The target was the kinetochore protein Spc24 from Pentapetalae, or possibly one domain of it, with the sequence: MLILHYFQHGTYLTICLVNTAIGDEFNDLERQLISVREQKKTLQKIEKNKQRTQMVLSMYASVTNIVPNLDEQSKISGYIMEKDKDAVEKFEYDTLKMTNFDICNGIWKIISE

The starting design was an 80-residue minibinder with the sequence: SPLSEDERDKLMFSILGYLFVKKIVDGPPEKAELMKEGLTKDELKDNISNLKEMLAQQKDPEKKEKIKKGIKLLKEMLAN

Predicted structure:
């Protein structure tokens, strides 16, 4: 029967289109998974670098008595904890107004007292 | 314009590394050992590069001598 063949062909075509759509969705999910894995690797590198940064800053603080403020983005700030003086001195430098050299000399003067 | 987090951290390391060297040049030997044991070879090389930049800009003879001593000390740490 020609009508029965058209119904069976229509059903067969629908199943093929669904299988193709499922295959395309699976490939897209694989691409998303690869992207998420790469993002995870990048985040792990960032976290490892932050941990190293904190370790080095802690070592610098133990020797210099300078504790930097890492929450500031636009300024170089922190405090100096002189164990011998019972005093806390704060510093704050605007990187738009001062060079690295100027900031270093400013802090050098404070700690040479 | 404001510094990125990376730029701020690099600048902070440069400043603190310089001041750390100042503290160890005329300080007790155990502070120099902390630097040698606490920093990687690449971090020591970055400190030397930073000290050379500071030396080129420094005009105070006393500070120049301390920077030169710091560079020498860090190079000895790398050799060992």
């Amino acid at each position: 029967m020609l009508i029965l063949h058209y119904f069976q062909h229509g059903t067969y075509l629908t199943i093929c289109l669904v299988n193709t759509a499922i295959g395309d969705e699976f490939n897209d999910l694989e691409r998303q998974l690869i992207s998420v894995r790469e993002q995870k690797k990048t985040l792990q590198k960032i976290e490892k670098n932050k941990q190293r940064t904190q370790m080095v800053l802690s070592m610098y603080a133990s020797v210099t008595n300078i504790v930097p403020n890492l929450d500031e983005q636009s300024k170089i700030s922190g405090y100096i904890m002189e164990k011998d003086k019972d005093a806390v001195e704060k510093f704050e430098y605007d990187t738009l107004k001062m060079t690295n050299f100027d900031i270093c000399n400013g802090i050098w003067k404070i700690i040479s007292e | 314009s404001p510094l990125s987090e990376d730029e701020r951290d690099k600048l902070m390391f440069s400043i603190l590394g310089y001041l750390f060297v100042k503290k160890i040049v005329d300080g007790p030997p155990e502070k120099a050992e902390l630097m040698k044991e606490g920093l990687t070879k690449d971090e020591l090389k970055d400190n030397i590069s930073n000290l050379k930049e500071m030396l080129a800009q420094q005009k105070d003879p006393e500070k120049k001598e301390k920077i030169k001593k710091g560079i020498k000390l860090l190079k000895e740490m790398l050799a060992n």

The site on Spc24 comprised a helical stretch from Arg52 to Thr64, a region of strand and loop from Ile66 to Ile76, and another helical stretch from Asn100 to Ser112. Helix 1 of the binder touched all three, and its other helices met the flanks. All structures and effects on binding reported here were computed by a predictive model, and none was measured. Each trial was made from the running best, initially the starting design, and compared with it.

Trial 1 put lysine in place of Arg8 and proline in place of Leu34 in the binder, with a large predicted loss of affinity. Arg8 had hydrogen-bonded to the target backbone at Leu70 and Glu72, and Leu34 had rested on target Val63. The variant could not be placed reliably. Lysine may have failed to reproduce those bonds, or proline may have disrupted helix 2.

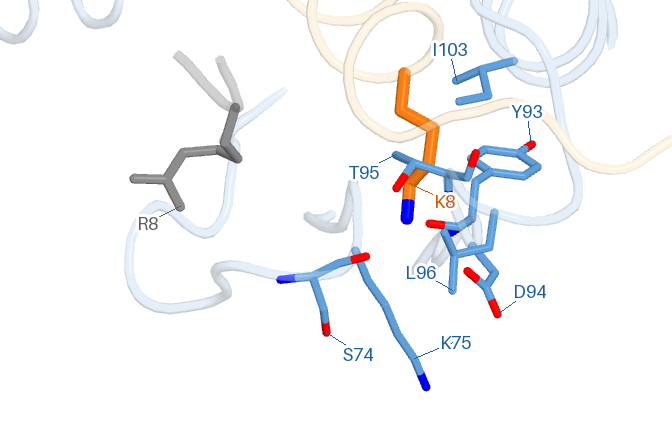
Lysine (orange) in place of Arg8 (gray), with the variant laid onto the earlier pose, near target Lys75, Tyr93 and Thr95 (blue). Each close-up shows one of several predicted models, with close polar atoms joined by dashes; a bond that most other predictions lack is treated as absent in the text.

In trial 2, asparagine in place of Gln58 and tyrosine in place of Lys63 were expected to reduce affinity. The shorter Asn58 kept its contact with target Phe101 but lost the hydrogen bond to target Asn105. Tyr63 spread across the target's Phe101, Asn105 and Trp108, apparently without compensating. Binder Glu5 also lost its backbone hydrogen bond to target Gln73.

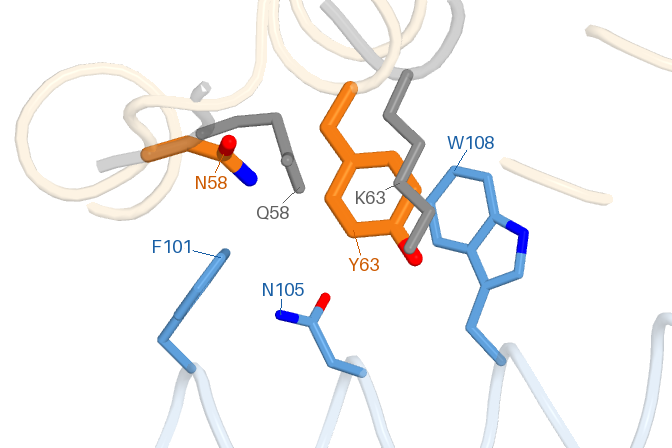
Asparagine in place of Gln58 and tyrosine in place of Lys63, beside target Phe101, Asn105 and Trp108.

With phenylalanine in place of Ile15 and lysine in place of Gln57 in trial 3, predicted affinity fell sharply. Ile15 had fitted among target Ile76, Ile103 and Cys104, while Gln57 had touched target Phe101. No dependable complex emerged, so crowding by the larger ring remained only a plausible explanation.

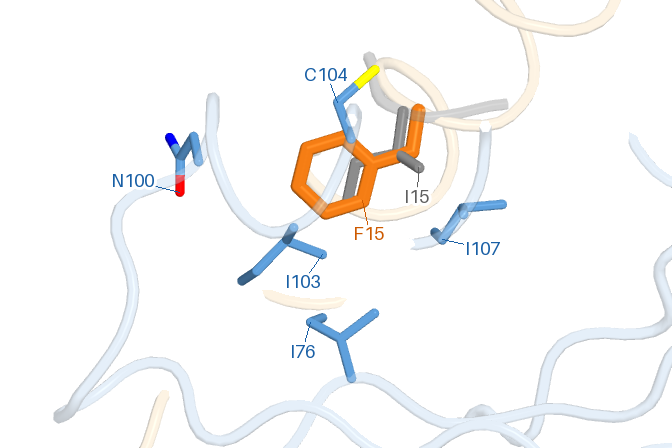
Phenylalanine in place of Ile15, among target Ile76, Ile103, Cys104 and Ile107.

Trial 4 combined phenylalanine in place of Leu16, aspartate in place of Leu39 and methionine in place of Lys63, and gave a large predicted loss. Leu16 had lain against target Tyr60, Ile66 and Pro68, and Leu39 against target Val56 and Met59. A carboxylate would probably suit the latter, nonpolar patch poorly, but the variant's position was too uncertain to single out a cause.

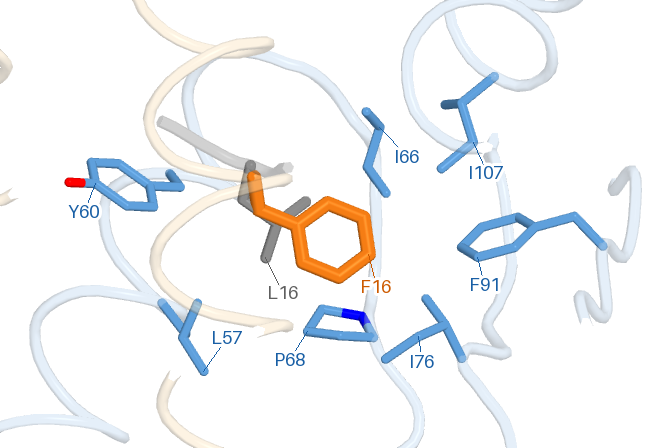
Phenylalanine in place of Leu16, near target Leu57, Tyr60, Ile66 and Pro68.

Phenylalanine in place of Arg8 and glutamine in place of Leu11 lowered predicted affinity in trial 5. The complex was not modelled with confidence. Phenylalanine could not supply arginine's hydrogen bonds, and glutamine brought a polar amide where leucine had met target Ile76 and Asn100, so either change could have contributed.

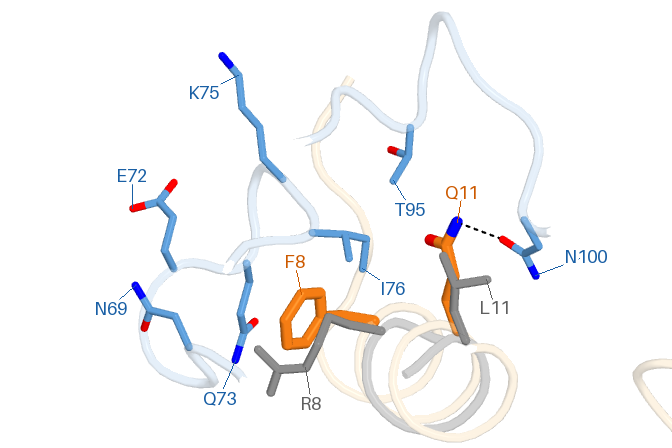
Phenylalanine in place of Arg8 and glutamine in place of Leu11, near target Gln73, Ile76 and Asn100.

Trial 6 introduced tyrosine in place of Asn47, histidine in place of Asn50 and methionine in place of Lys63, and predicted affinity fell. Tyr47 gained a hydrogen bond to target Tyr60, His50 found no lasting partner, and Met63 stayed on target Trp108. Losses along helix 1, which gave up interactions with target Ile66, Gln73 and Ile111, may have outweighed the new bond.

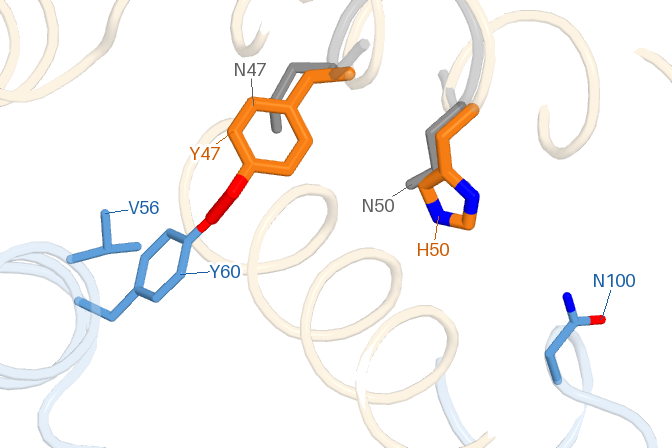
Tyrosine in place of Asn47 and histidine in place of Asn50, with target Val56, Tyr60 and Asn100.

In trial 7, alanine in place of Leu11 and serine in place of Gln57 brought a predicted loss. Ser57 still touched target Phe101, but Ala11 scarcely reached target Ile76 and Asn100, which leucine had covered. Although binder Ile15 and Asn47 gained contacts, the result suggested that position 11 needed a longer hydrophobic side chain.

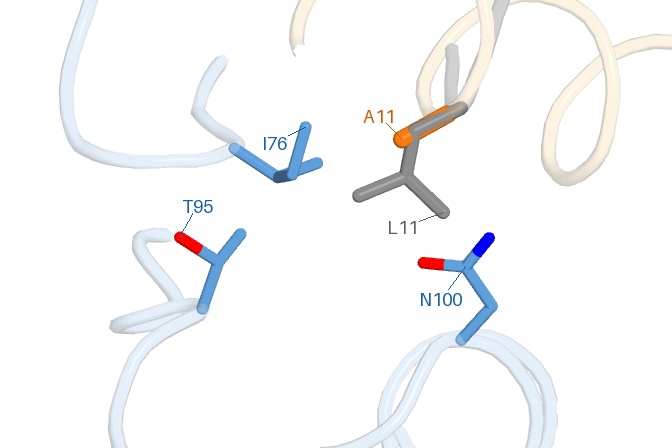
Alanine in place of Leu11, facing target Ile76, Thr95 and Asn100.

Trial 8, with aspartate in place of Tyr18, tyrosine in place of Lys22 and aspartate in place of Gln57, was expected to reduce affinity greatly. All three original residues had engaged one target helix, with Tyr18 on Cys104 and Trp108, Lys22 on Trp108, Ile111 and Ser112, and Gln57 on Phe101. No reliable binding mode was found, perhaps because short, charged aspartates were poor partners for this largely nonpolar face.

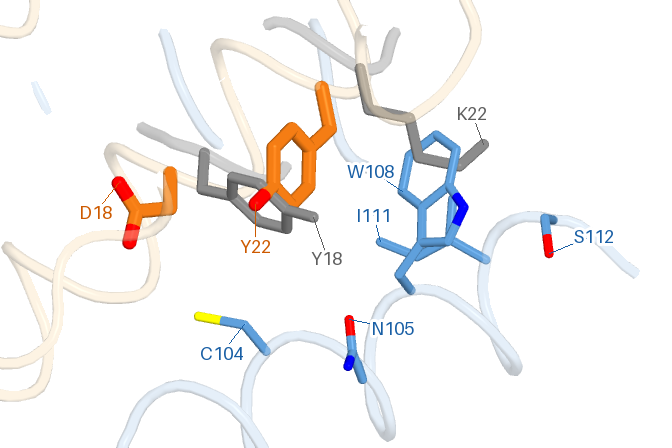
Aspartate in place of Tyr18 and tyrosine in place of Lys22, near target Cys104, Trp108 and Ser112.

With phenylalanine in place of Arg8 and leucine in place of Met12 in trial 9, predicted affinity rose. Phe8 exchanged arginine's hydrogen bonds for broad contact with target Leu70, Glu72, Gln73 and Ile76, while Leu12 kept target Pro68 but no longer reached Ile76. The ring may have suited this loop, and its presence here pointed to glutamine at position 11 as the likelier liability in trial 5. Both changes were carried forward.

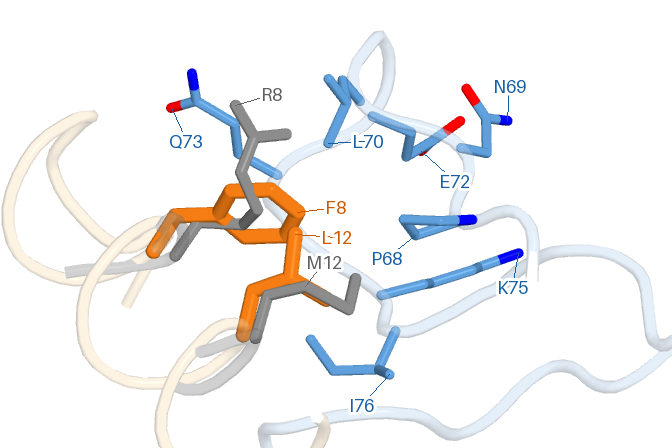
Phenylalanine in place of Arg8 and leucine in place of Met12, with target Pro68, Leu70, Gln73 and Ile76.

Trial 10 put tryptophan in place of Ile15, valine in place of Leu16 and tryptophan in place of Lys63, and the predicted loss was large. The variant's placement was uncertain. As in trial 3, an aromatic residue at position 15 may have overfilled the space among target Ile76, Ile103 and Cys104, though valine might also have fallen short of target Tyr60 and Ile66.

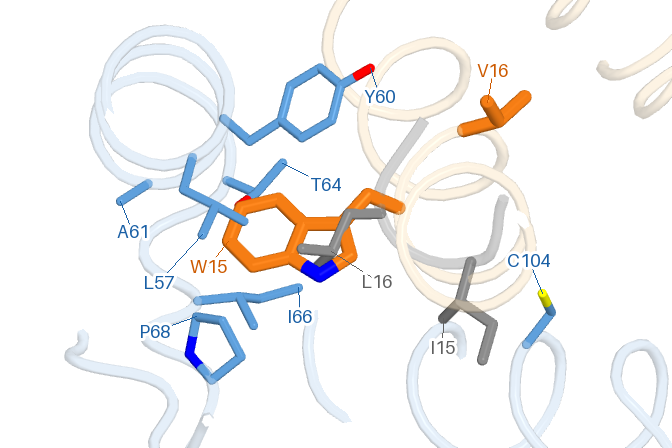
Tryptophan in place of Ile15 and valine in place of Leu16, overlaid on the earlier pose near target Tyr60, Ile66 and Cys104.

Histidine in place of Leu16 and methionine in place of Leu34 sharply lowered predicted affinity in trial 11. Leu16 had been seated on target Tyr60 and Ile66, whereas Leu34 had only grazed target Met59 and Val63. The polar histidine was therefore the more likely cause, although there was no trustworthy structure to support this.

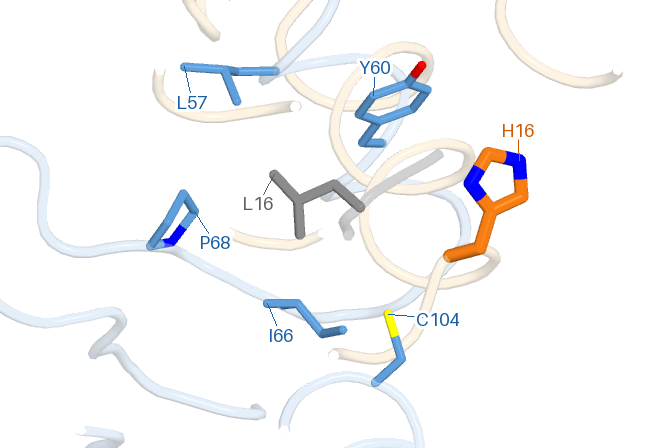
Histidine in place of Leu16, superimposed on the earlier pose beside target Tyr60, Ile66 and Pro68.

In trial 12, serine in place of Gly17 and arginine in place of Gln57 produced a large predicted loss. Ser17 made no stable contact, and Arg57 left target Phe101 and merely brushed target Trp108. Helix 1 also lost contacts with target Met59, Ile103 and Ile111, suggesting a shift in how the binder sat.

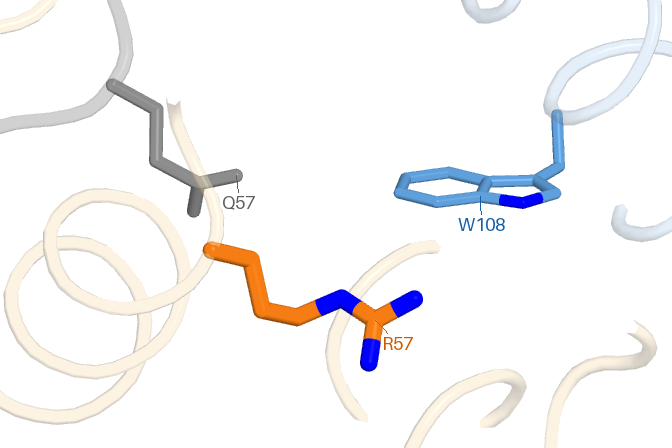
Arginine in place of Gln57 near target Trp108, with the old binder laid onto the new pose.

Trial 13 combined tryptophan in place of Phe13, phenylalanine in place of Leu16 and threonine in place of Asn47, and predicted affinity fell steeply. Trp13 gave up target Thr53 and Leu57 and reached Tyr60. Phe16 added target Leu57 and Pro68, and Thr47 hydrogen-bonded to target Tyr60, but binder Leu12, Lys23 and Met54 lost contacts. The larger rings may have displaced their neighbours, though the contacts did not explain so large a loss.

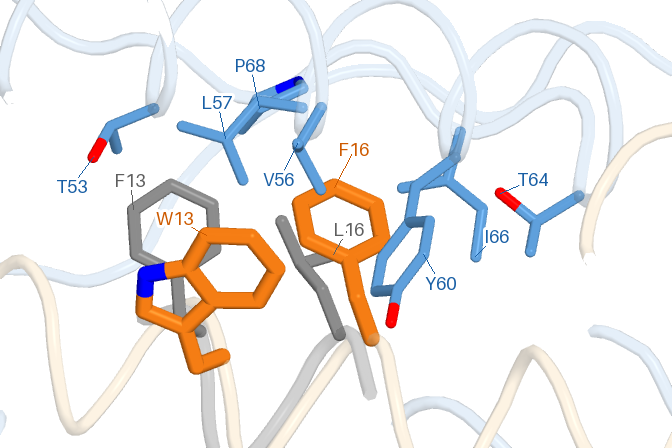
Tryptophan in place of Phe13 and phenylalanine in place of Leu16, against target Thr53, Val56, Leu57 and Tyr60.

Leucine in place of Ile24, serine in place of Lys31 and tryptophan in place of Gln57, in trial 14, were expected to reduce affinity greatly. Lys31 had leaned on target Val63, which Ile24 hardly reached, and Gln57 on target Phe101. Without a credible model of the complex, lost contact at position 31 could not be distinguished from excess bulk at position 57.

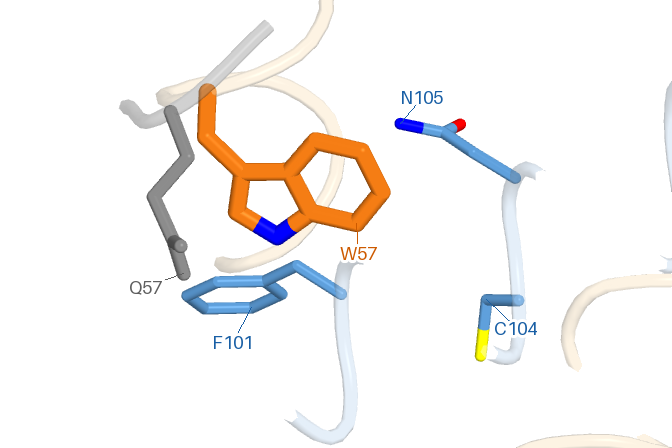
Tryptophan in place of Gln57, beside target Phe101, Cys104 and Asn105.

Trial 15 introduced tryptophan in place of Phe8 and threonine in place of Gly38, for a predicted gain. Trp8 lay against target Leu70, Gln73 and Ile76 and hydrogen-bonded to the target backbone at Gln73 and Lys75, its indole offering both a ring surface and a donor. Thr38 kept the backbone hydrogen bond to target Arg52 and added contact with target Met55 and Met59. Either could have helped, and both entered the running best.

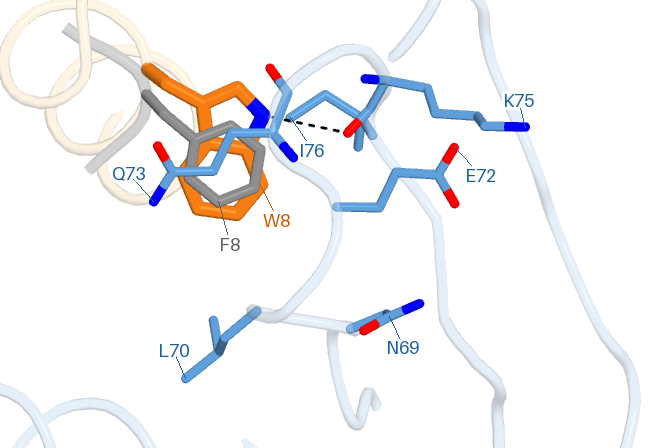
Tryptophan in place of Phe8, with target Leu70, Gln73, Lys75 and Ile76.

With isoleucine in place of Met54 and methionine in place of Gln58, trial 16 gave a large predicted loss. Both positions still touched target Phe101, but Ile54 no longer reached target Asn100, and contacts with target Met55 and Val63 were lost elsewhere. The branched isoleucine may have fitted helix 3 poorly, since the contacts alone hardly accounted for the size of the effect.

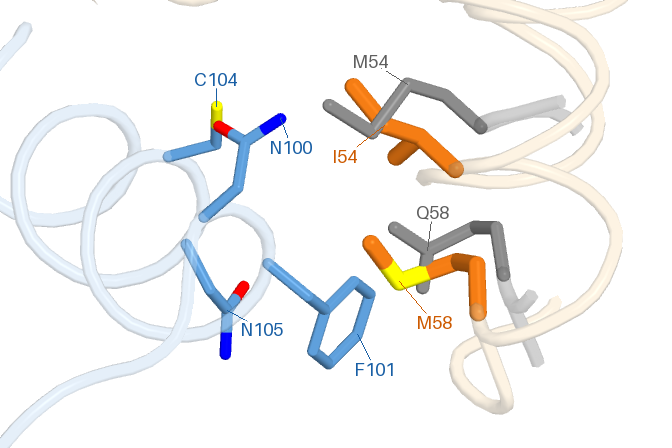
Isoleucine in place of Met54 and methionine in place of Gln58, near target Asn100, Phe101 and Asn105.

In trial 17, isoleucine in place of Asp9, alanine in place of Leu19 and alanine in place of Phe20 were expected to enhance affinity. Ile9 had no persistent partner, Ala19 only skimmed the hydrophobic surface that leucine had covered, and Ala20 met target Tyr60 instead of Val63 and Thr64. Binder Tyr18 gained a backbone hydrogen bond to target Trp108 and binder Gln58 bonded to target Asn105, while binder Leu3 and Ser14 lost interactions. Smaller side chains may have let helix 1 settle differently, but no change was isolated. All three were carried forward.

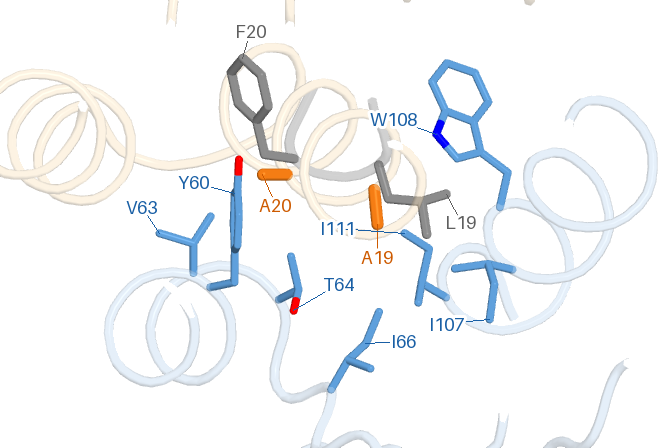
Alanine in place of both Leu19 and Phe20, facing target Tyr60, Val63, Thr64, Ile66 and Trp108.

Trial 18 put glutamine in place of Glu5 and lysine in place of Leu16, and predicted affinity fell. Gln5 added a backbone hydrogen bond to target Gln73, and Lys16 retained leucine's contacts while bonding to the backbone of target Ile66. The cost of burying a charge may have exceeded these gains. Binder Trp8 also lost its bond to target Gln73.

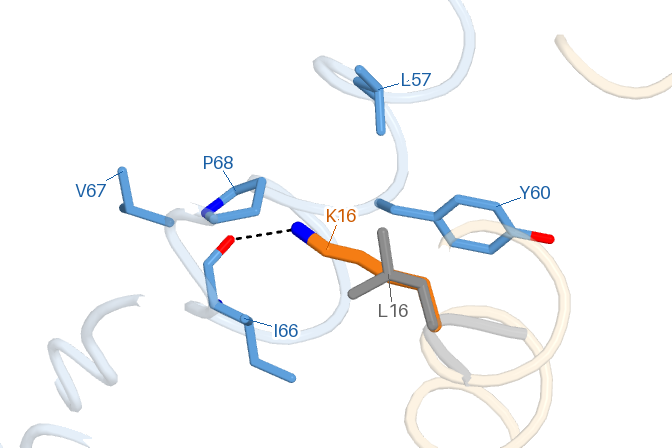
Lysine in place of Leu16, among target Tyr60, Ile66 and Pro68.

Tyrosine in place of Trp8, leucine in place of Met35 and glutamine in place of Glu43 left predicted affinity essentially unchanged in trial 19. Tyr8 stayed on target Gln73 and Ile76 and found a different backbone partner in target Asn69. Leu35 still touched target Met59, and Gln43 replaced the salt bridge to target Arg52 with a hydrogen bond. Each change appeared to preserve much of the original role, and the running best was kept.

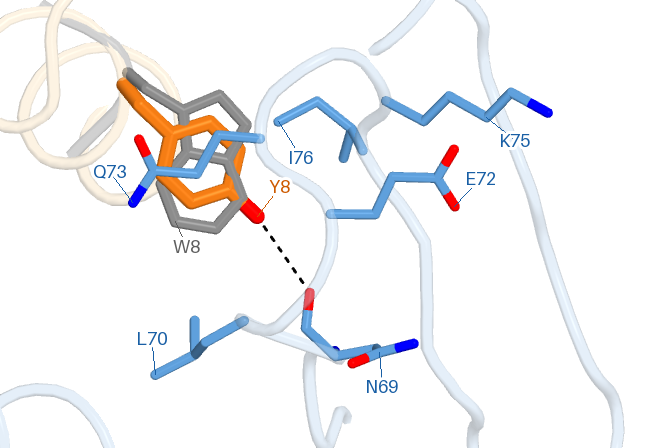
Tyrosine in place of Trp8, with target Asn69, Gln73 and Ile76.

The best design overall came from trial 17, with a confidently modelled interface and a large predicted gain over the start. It differed from the starting binder by Trp8, Ile9, Leu12, Ala19, Ala20 and Thr38, and had the sequence: SPLSEDEWIKLLFSILGYAAVKKIVDGPPEKAELMKETLTKDELKDNISNLKEMLAQQKDPEKKEKIKKGIKLLKEMLAN

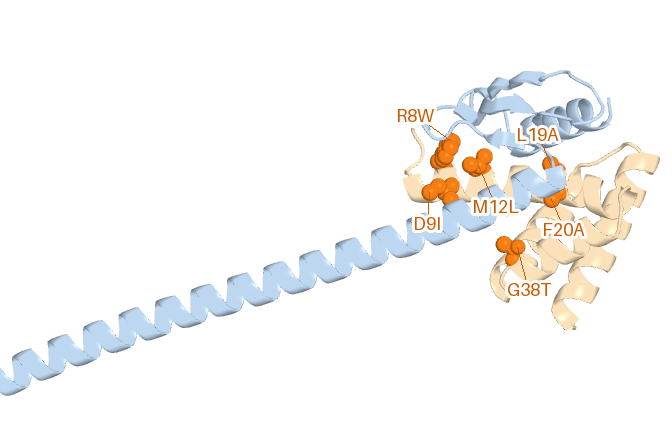
The whole final complex, with the target in pale blue, the binder in pale orange and the side chains that differ from the start as orange spheres.

Taken together, the predictions favored a binder whose helix 1 presented a closely fitted hydrophobic face, although the changes always came in groups and preferences at single positions remained inferences. Position 8 was best served by an aromatic ring able to donate a hydrogen bond to the target backbone around Gln73, such as tryptophan or possibly tyrosine. Aliphatic side chains suited binder positions 11, 12, 15 and 16, covering target Tyr60, Ile66, Pro68, Ile76 and Ile103, while binder Phe13 and Tyr18 supplied rings for the two target helices. Alanine sufficed at positions 19 and 20. On the flanks, the favored binder set Thr38 and Leu39 against target Met59, a hydrogen-bond acceptor at position 43 against target Arg52, Lys22 against target Trp108, and Met54, Gln57 and Gln58 around target Phe101. The predictions disfavored variants with aromatic bulk at position 15, a small or polar residue at 11, proline at 34, aspartate facing nonpolar patches, or any of the replacements tried for binder Leu16, Met54, Gln57, Gln58 and Lys63.